Engineer: The target is DOPA 4,5-dioxygenase from Vibrio: MTLPSKGFEHYHAHVYFDQSTLEKATQLRQRIADKFDLVLGRVHNKPVGPHPCWSYQVLFTQEVFEELIAWLDSHRDGLTVLLHPEAGEFLIDHTQRAGWLGEPVALNLGTKD

The starting minibinder is: GLEFDESDVDDPDAFEDLYQEIRYVIAMYPGYGLSGEFNRRFMERVARLARRSRRLRRILRRFVEALAERDPRRARRYMRRLRAEVERLER

Computed backbone of the complex, before any changes:
Amino acid sequence: MTLPSKGFEHYHAHVYFDQSTLEKATQLRQRIADKFDLVLGRVHNKPVGPHPCWSYQVLFTQEVFEELIAWLDSHRDGLTVLLHPEAGEFLIDHTQRAGWLGEPVALNLGTKD
Amino acid sequence: GLEFDESDVDDPDAFEDLYQEIRYVIAMYPGYGLSGEFNRRFMERVARLARRSRRLRRILRRFVEALAERDPRRARRYMRRLRAEVERLER
């Protein structure tokens, strides 16, 4: 477990999965919705943005930071989760400020040719 | 990839996806010069107004097309049009 940088107001959690774990990830998404009053993004059955595999996001705030992260780590059932602040510095938010539950994956943050 | 389907106007999850894709493209291509101009508050205004304005939806689609085609001059032009139309609808 690596925590994202603290002290920001807004955060995203991205739950990563693939076709073989889609049912597990979808069940986890429902459990998050049932336990927390948070905004959830839709399930992506394709890579989008910097995310190299299938994913959905959970928008959360400083108020639930510790509770949500601890709960996710306990209930992710082997799924990898990216955690980052939404602080207006896209690359820094996804690198230096990012945290990971499970094994990190390489993000598509681009290399300019 | 990055596209706006006008049939998605009533789907807040589709608008959240679109917002994140736009943010990603703007961050990865600094030549657009839009990093400070497109944010969540603005997108929320667009989402509300696009439900009742075909003109706004068309401008948004053109903006998204310009981003997808990596055309920074057109993207900036349609960003200006998008902002102007939002302000007009809010008067």
């Amino acid at each position: 477990m690596t925590l994202p940088s603290k002290g920001f107001e807004h955060y995203h959690a991205h739950v990563y999965f693939d076709q073989s774990t889609l049912e597990k990830a979808t069940q986890l998404r429902q459990r998050i919705a049932d336990k927390f009053d948070l905004v959830l993004g839709r399930v992506h059955n394709k890579p989008v943005g910097p995310h190299p595999c299938w994913s959905y996001q959970v928008l959360f705030t400083q108020e639930v930071f510790e509770e949500l992260i601890a709960w996710l780590d306990s209930h992710r059932d082997g799924l990898t989760v990216l955690l980052h602040p939404e602080a207006g510095e896209f690359l820094i938010d996804h690198t230096q400020r990012a945290g990971w539950l499970g094994e990190p994956v390489a993000l598509n943050l681009g290399t300019k040719d | 990839g990055l596209e706006f389907d006008e049939s998605d106007v009533d789907d807040p999850d589709a608008f959240e996806d679109l917002y994140q894709e736009i943010r990603y493209v703007i961050a990865m291509y600094p030549g657009y010069g839009l990093s400070g101009e497109f944010n969540r508050r603005f997108m929320e205004r667009v989402a509300r107004l696009a439900r009742r304005s075909r003109r706004l939806r068309r401008i948004l689609r053109r903006f998204v097309e310009a981003l997808a085609e990596r055309d920074p001059r057109r993207a900036r032009r349609y960003m200006r049009r998008l902002r102007a139309e939002v302000e007009r609808l809010e008067r």

Analyst: Every structure and outcome here is predicted, and none is measured.

Engineer: The first design carries E16M and Q20Y in the binder's first helix. Glu16 hydrogen-bonds to target Gln57, while Gln20 only grazes target His12 and Gln57. True or false: this variant and the start are predicted to bind about equally?

Analyst: False; the variant is predicted to bind better and becomes the incumbent. Met16 has no lasting contact, but Tyr20 rests against target His12. Ring packing may outweigh the lost hydrogen bond, though neither swap is tested alone.

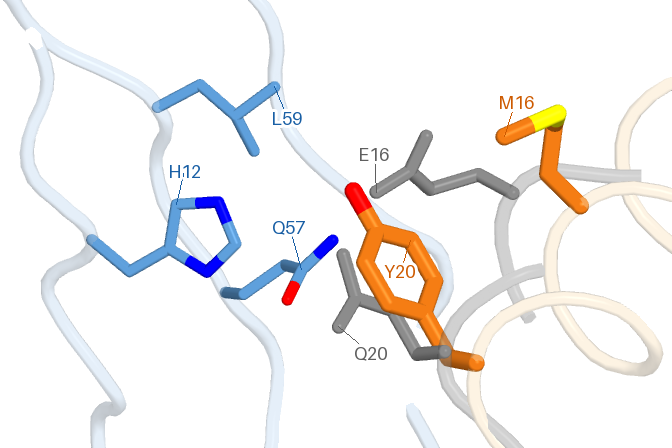
Q20Y and E16M, with old side chains gray, new ones orange, and target His12, Gln57 and Leu59 blue. Each close-up shows one of several predicted models, with close polar atoms joined by dashes; only those that persist from model to model count as bonds in the text.

Engineer: Next come M16A and E21M. Binder Met16 has no steady partner, and Glu21 hydrogen-bonds to the backbone of target Gly49. Is predicted binding gained or reduced?

Analyst: Gained, by a large margin, so both swaps carry forward. Ala16 nestles against target Leu59 and hydrogen-bonds through its backbone to Gln57, while Met21 lies against target Gly49. The pose shifts and salt bridges rearrange: target Arg42, for instance, gains binder Asp8 as a partner and loses its bridge to Asp17. A smaller residue at 16 may let the helix settle closer, but the credit belongs to the pair.

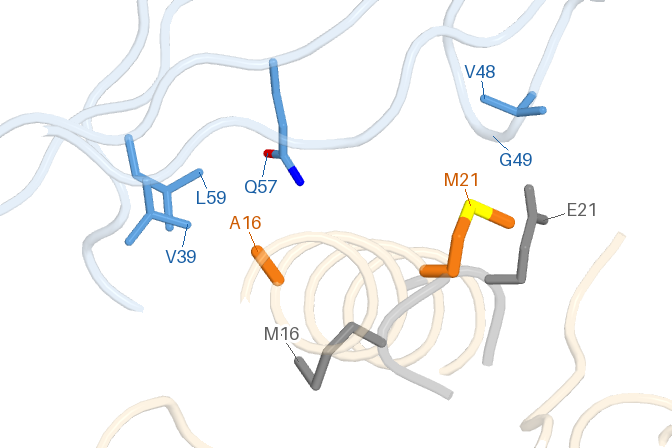
E21M and M16A beside target Val39, Val48, Gly49, Gln57 and Leu59.

Engineer: Binder Tyr24 lies against target Gly49, Pro50 and Phe90 and hydrogen-bonds to the backbone of Asn108. Does Y24I compromise predicted recognition?

Analyst: Yes, severely. The variant has no reliable placement on the target. Isoleucine is hydrophobic, but probably cannot replace the reach, flat ring and hydroxyl of tyrosine.

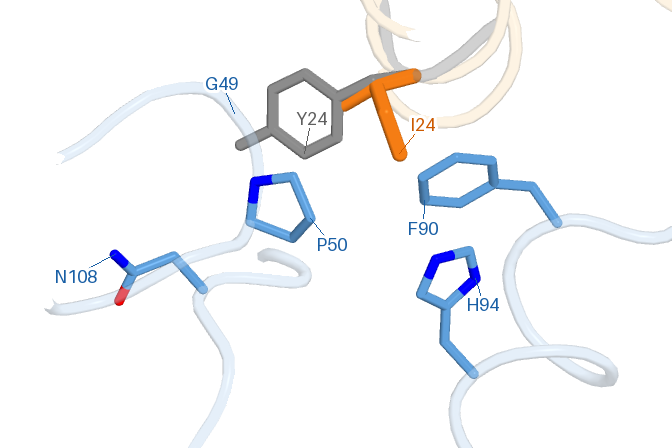
Y24I laid onto the incumbent's pose, with target Gly49, Pro50, Phe90 and Asn108.

Engineer: Binder Asp8 forms a salt bridge with target Arg42. Binder Arg23 touches target Phe90 and hydrogen-bonds to the backbone of Gly88. Which way does computed affinity move with D8M and R23L?

Analyst: Sharply downward, with no trustworthy pose. Both swaps trade a charged group for a nonpolar one, so either lost polar interaction could be responsible.

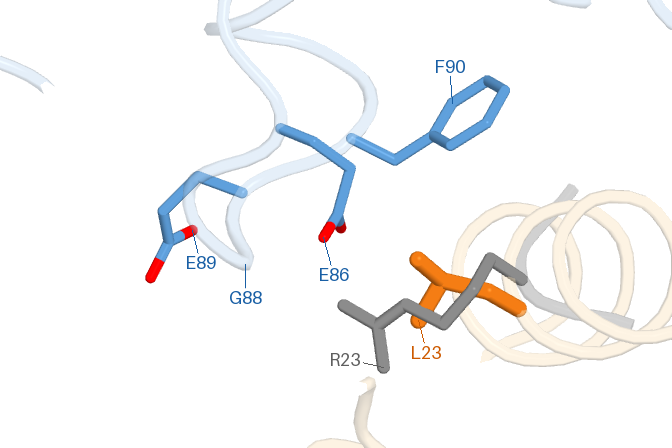
R23L laid onto the incumbent's pose, with target Glu86, Gly88, Glu89 and Phe90.

Engineer: Binder Pro12 just brushes target Val39. Binder Tyr20 now sits among target His12, His14, Pro50, His51, Phe90 and His94, hydrogen-bonding to His51 and His94. If the binder carried P12W and Y20T, would its modelled binding get stronger?

Analyst: No, it is expected to weaken greatly, and the pose becomes uncertain. Threonine is probably too short for that histidine-rich pocket, although the bulky tryptophan may also interfere.

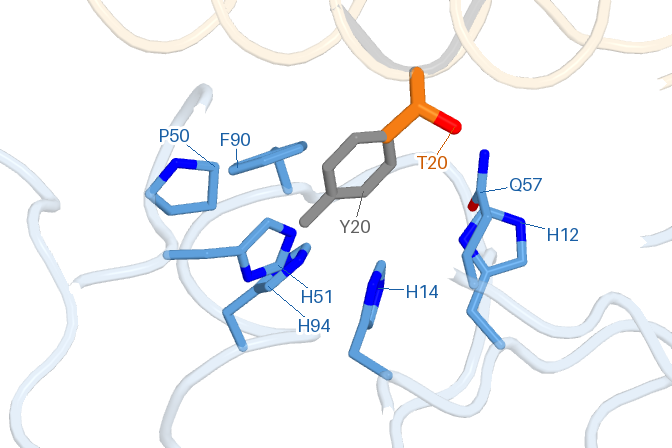
Y20T laid onto the incumbent's pose, with target His12, His14, His51 and His94.

Engineer: Now D17S with Y24N. Binder Asp17 touches target Gly41 and hydrogen-bonds to His44, Gln57 and the backbone of Arg42. Binder Tyr24 covers target Gly49, Pro50 and Phe90. Explain whether the variant gains or loses predicted affinity against the incumbent.

Analyst: It loses a great deal, and no dependable complex emerges. Both replacements are polar but shorter, so they may fall short of the original partners. Their effects cannot be separated.

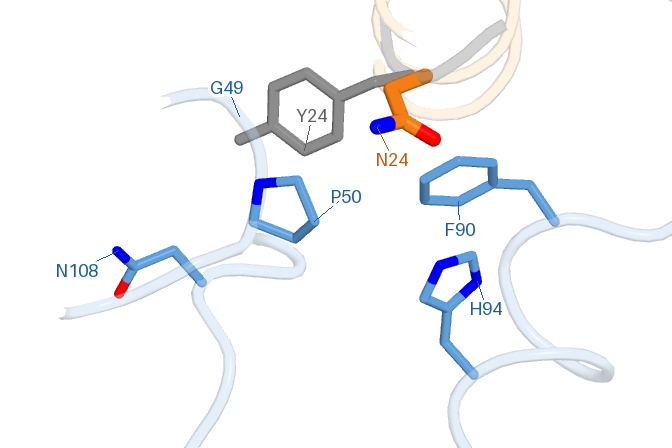
Y24N laid onto the incumbent's pose, with target Gly49, Pro50, Phe90 and Asn108.

Engineer: D17Y alone replaces the aspartate bonded to target Arg42, His44 and Gln57. True or false: the variant and the incumbent are predicted to bind about equally?

Analyst: False; predicted binding is far worse, with no convincing pose. A large ring probably cannot fit where the compact carboxylate accepts its hydrogen bonds.

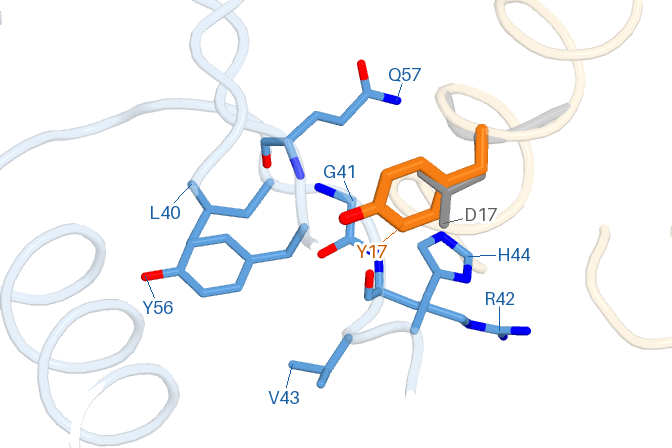
D17Y laid onto the incumbent's pose, with target Gly41, Arg42, His44 and Gln57.

Engineer: Binder Asp13 forms a salt bridge with target Arg29 and touches Leu40 and Gly41. Arg40, in the binder's second helix, contacts and hydrogen-bonds to target His10 and bridges to Glu86. Is predicted binding gained or reduced with D13V and R40Y?

Analyst: Greatly reduced. Val13 meets target Leu40, Gly41 and Arg42, and Tyr40 still touches target His10, but both salt bridges and the His10 hydrogen bond disappear. Binder Asp17 also loses its bond to target His44. Either the lost polar contacts or crowding by valine could explain the drop.

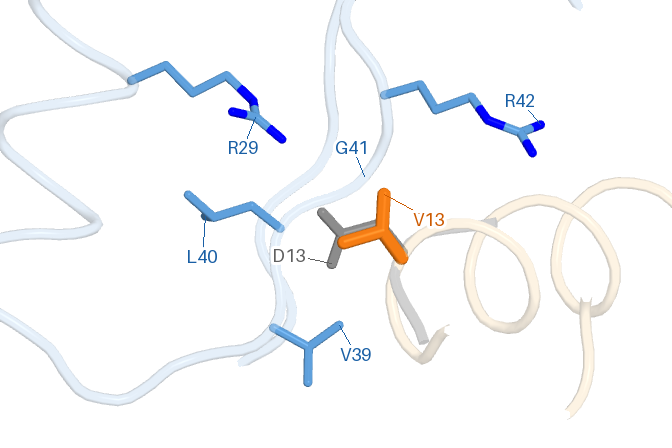
D13V beside target Arg29, Val39, Leu40, Gly41 and Arg42.

Engineer: D13G alone removes that same side chain, which pairs with target Arg29 and touches Leu40 and Gly41. Does it compromise predicted recognition?

Analyst: No, predicted recognition improves, and this becomes the incumbent. Gly13 only skims target Val39, Leu40 and Gly41, while binder Pro12 now settles against Val39. The Arg29 salt bridge is evidently dispensable, and removing the side chain may let the start of the helix fit more closely.

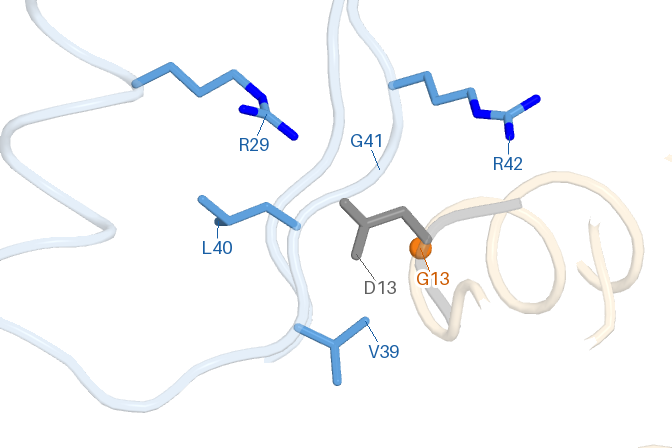
D13G beside target Arg29, Val39, Leu40, Gly41 and Arg42.

Engineer: Asp11, in a binder loop, forms a salt bridge with target Arg42. Ala68, in the binder's third helix, has no regular target contact. Which way does computed affinity move with D11P and A68I?

Analyst: Steeply downward, and the binder cannot be placed reliably. Proline removes the charge and constrains the backbone, while isoleucine might disturb the binder's own packing. Either could matter.

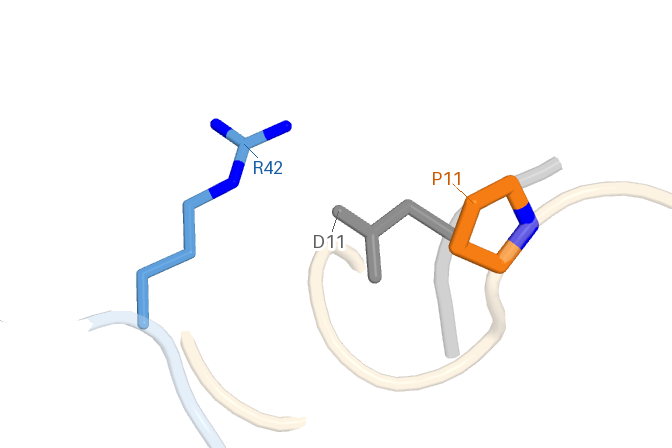
D11P laid onto the incumbent's pose, with target Arg42.

Engineer: Binder Tyr20 fills the target's histidine pocket, and Tyr24 spans target Gly49, Pro50, Phe90 and Asn108. With Y20S and Y24R, would modelled binding get stronger?

Analyst: No, it is predicted to be far weaker. Ser20 hydrogen-bonds to target Gln57 but gives up the pocket, and Arg24 keeps only target Gly49 and Phe90. Binder Met21, Arg23 and Met28 also lose packing, which suggests that the tyrosines together help seat the helix.

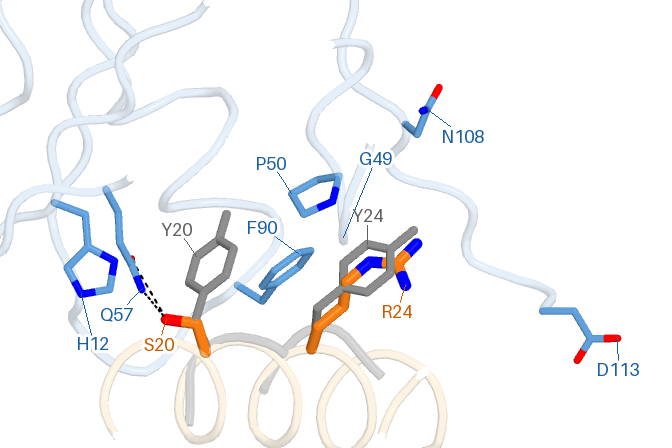
Y20S and Y24R beside target His12, Gly49, Pro50, Gln57, Phe90 and Asn108.

Engineer: Arg70 lies in a binder loop with no persistent target contact. Explain whether R70G gains or loses predicted affinity.

Analyst: Neither; predicted affinity is about conserved, and the incumbent stays. Gly70 finds no partner either, as expected for a position outside the interface.

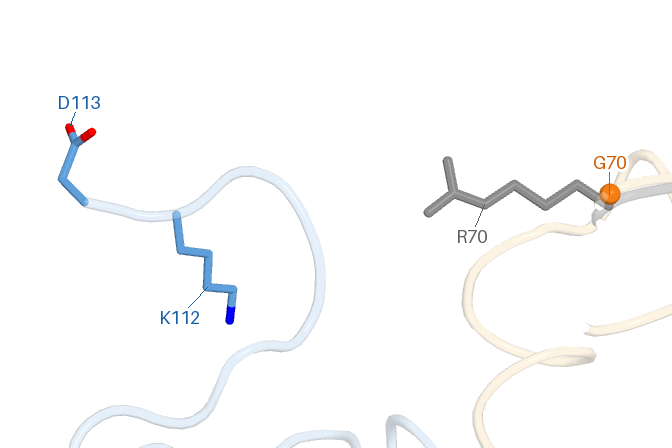
R70G with target Lys112 and Asp113.

Engineer: Y32N and A68Q change a loop residue and a third-helix residue of the binder, neither in steady contact with the target. True or false: predicted binding about equals the incumbent's?

Analyst: True, about equal, and the swaps are not kept. Neither Asn32 nor Gln68 engages the target, which probably explains the indifference.

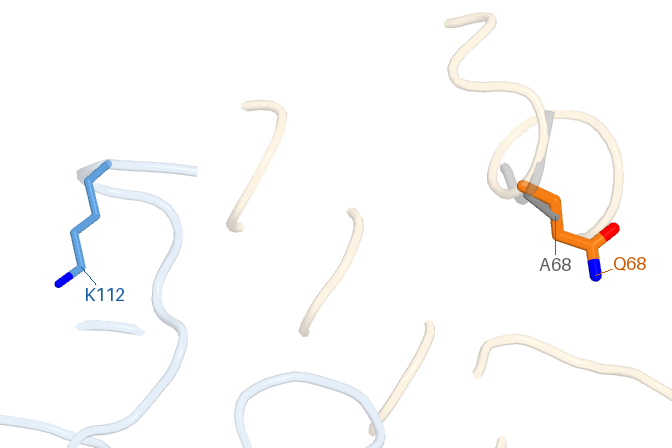
A68Q with target Lys112.

Engineer: Binder Asp17 hydrogen-bonds to target Arg42, His44 and Gln57, and binder Tyr24 to target Asn108. Is predicted binding gained or reduced with D17I and Y24L?

Analyst: Heavily reduced, leaving no credible pose. Neither new side chain can form hydrogen bonds, so hydrophobic bulk alone seems inadequate at one or both positions.

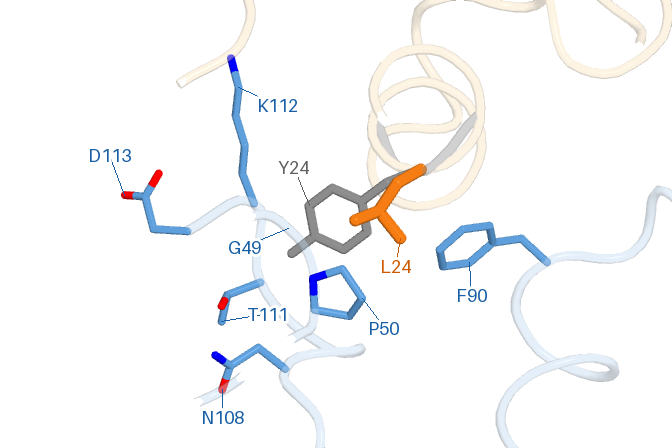
Y24L laid onto the incumbent's pose, with target Gly49, Pro50, Phe90 and Asn108.

Engineer: D17T alters the same hydrogen-bonding aspartate, and Y19T replaces a binder ring that leans on target Glu86. Does the pair compromise predicted recognition?

Analyst: Yes, it is compromised. Thr17 keeps the bond to the target's Arg42 backbone but loses His44 and Gln57, and Thr19 has no stable contact. Binder Tyr20 loses its bond to target His51, while binder Arg23 trades target Gly88 for a salt bridge with Glu86. The thinner hydrogen-bond network is a plausible cause, though position 19 may contribute.

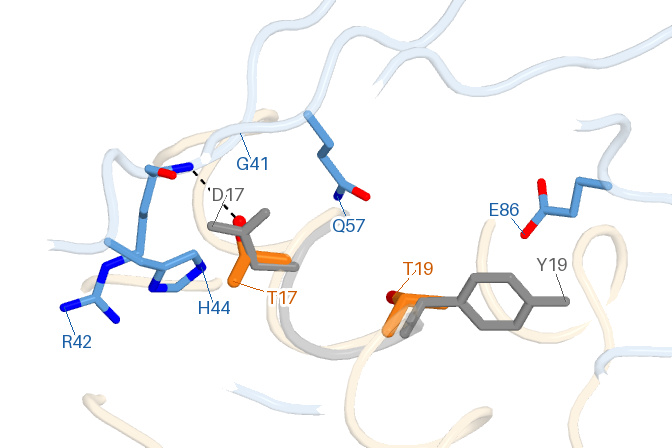
D17T and Y19T beside target Gly41, Arg42, His44, Gln57 and Glu86.

Engineer: Binder Asp11 pairs with target Arg42, and binder Tyr24 reaches target Gly49, Pro50, Phe90 and Asn108. Which way does computed affinity move with D11Q and Y24Q?

Analyst: Downward. Gln11 holds target Arg42 by a hydrogen bond in place of the salt bridge. Gln24 retains target Gly49 and Phe90 but misses Pro50 and Asn108, and binder Arg23 and Met28 lose some packing. Each glutamine appears to be only a partial substitute.

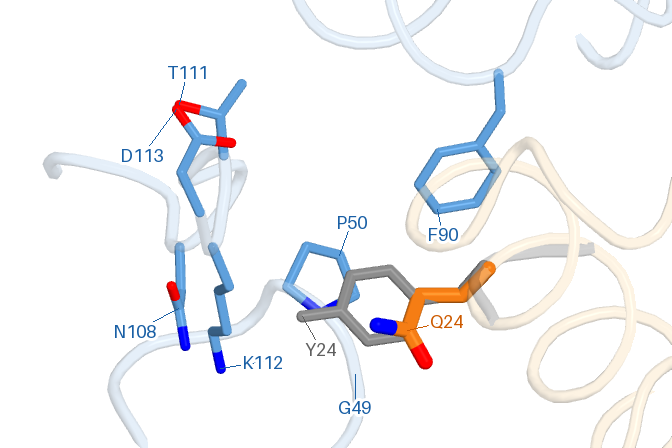
Y24Q beside target Gly49, Pro50, Phe90 and Asn108.

Engineer: Binder Tyr19 touches target Glu86, while binder Arg23 meets target Phe90 and the Gly88 backbone. If the binder carried Y19I and R23Q, would modelled binding get stronger?

Analyst: No, it is expected to stay about the same, so the incumbent remains. Ile19 loses contact, but Gln23 keeps target Phe90 and hydrogen-bonds to Glu86. Either the lost contacts matter little or the new bond compensates.

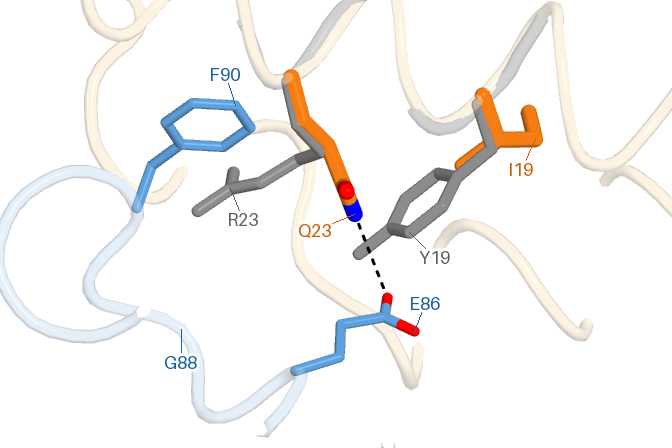
R23Q and Y19I beside target Glu86, Gly88 and Phe90.

Engineer: D11E lengthens the binder side chain that bridges to target Arg42. Explain whether it gains or loses predicted affinity.

Analyst: Neither; predicted affinity is roughly conserved, and the incumbent keeps Asp11. Glu11 forms the same salt bridge, suggesting that charge matters more than length in this loop.

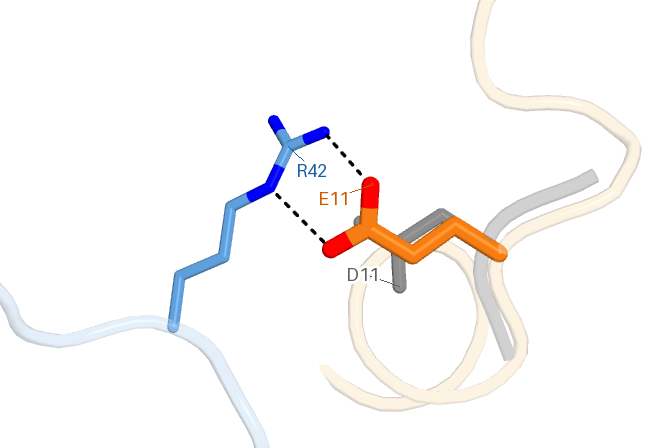
D11E beside target Arg42.

Engineer: Y20K and Y24V replace the binder rings in the target's histidine pocket and on its Gly49, Pro50 and Phe90 patch. True or false: this variant and the incumbent are predicted to bind about equally?

Analyst: False; the variant is predicted to bind far worse and has no well-defined pose. Flexible lysine and short valine probably cannot reproduce the rings' packing, though their shares of the loss are unknown.

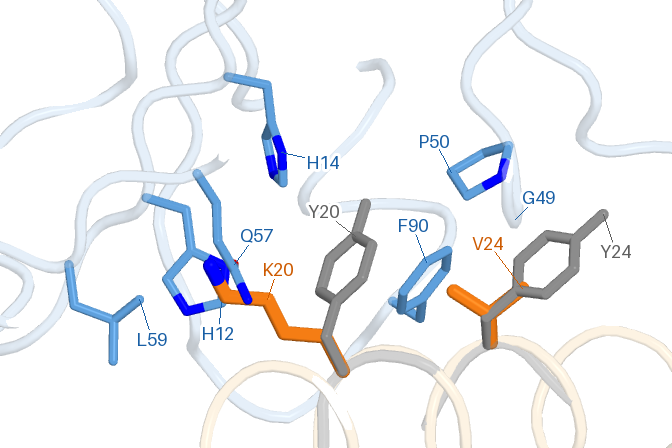
Y20K and Y24V laid onto the incumbent's pose, with target His12, His14, Gly49, Pro50 and Phe90.

Engineer: Which design ranks best overall?

Analyst: The one carrying D13G, E16A, Q20Y and E21M relative to the start. It is predicted to bind far better than the start, with a confidently modelled interface: GLEFDESDVDDPGAFADLYYMIRYVIAMYPGYGLSGEFNRRFMERVARLARRSRRLRRILRRFVEALAERDPRRARRYMRRLRAEVERLER

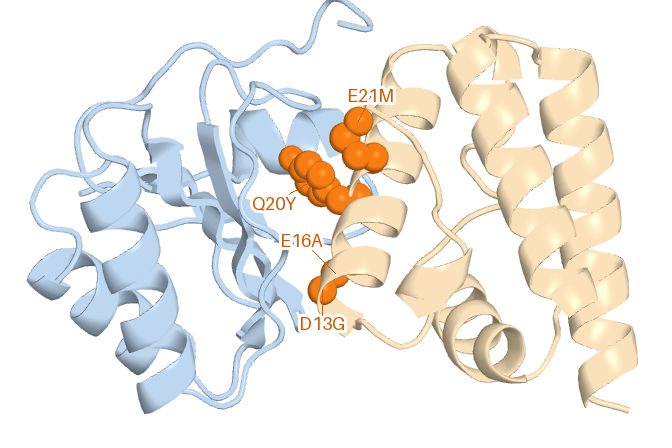
The final complex, with the target pale blue, the binder pale orange, and side chains that differ from the start as orange spheres.

Engineer: What does this target want from a binder?

Analyst: The predictions favor an interface carried by the binder's first helix, especially Asp17, Tyr20 and Tyr24. Position 17 suits a compact carboxylate that bonds to target Arg42, His44 and Gln57. Position 20 suits a ring with a hydroxyl for the histidine pocket, although it never changes alone. Position 24 suits another tyrosine, covering target Gly49, Pro50 and Phe90 and reaching the Asn108 backbone.

Around them, the predictions favor small residues at binder positions 13 and 16 and methionine at 21, with Ala16 and Met21 supported only as a pair. Acidic residues at 8 and 11 complement target Arg42, and either acid serves at 11. Binder Ala27, Met28 and Arg40 add packing whose separate value is untested. Positions 19 and 23 tolerate isoleucine and glutamine together, and 32, 68 and 70 accept some changes without benefit.

The predictions argue against replacing either central tyrosine or Asp17. More tentatively, because the evidence comes from paired swaps, they also disfavor bulky or branched residues at binder positions 12 and 13, and removing the charges that face target Arg42.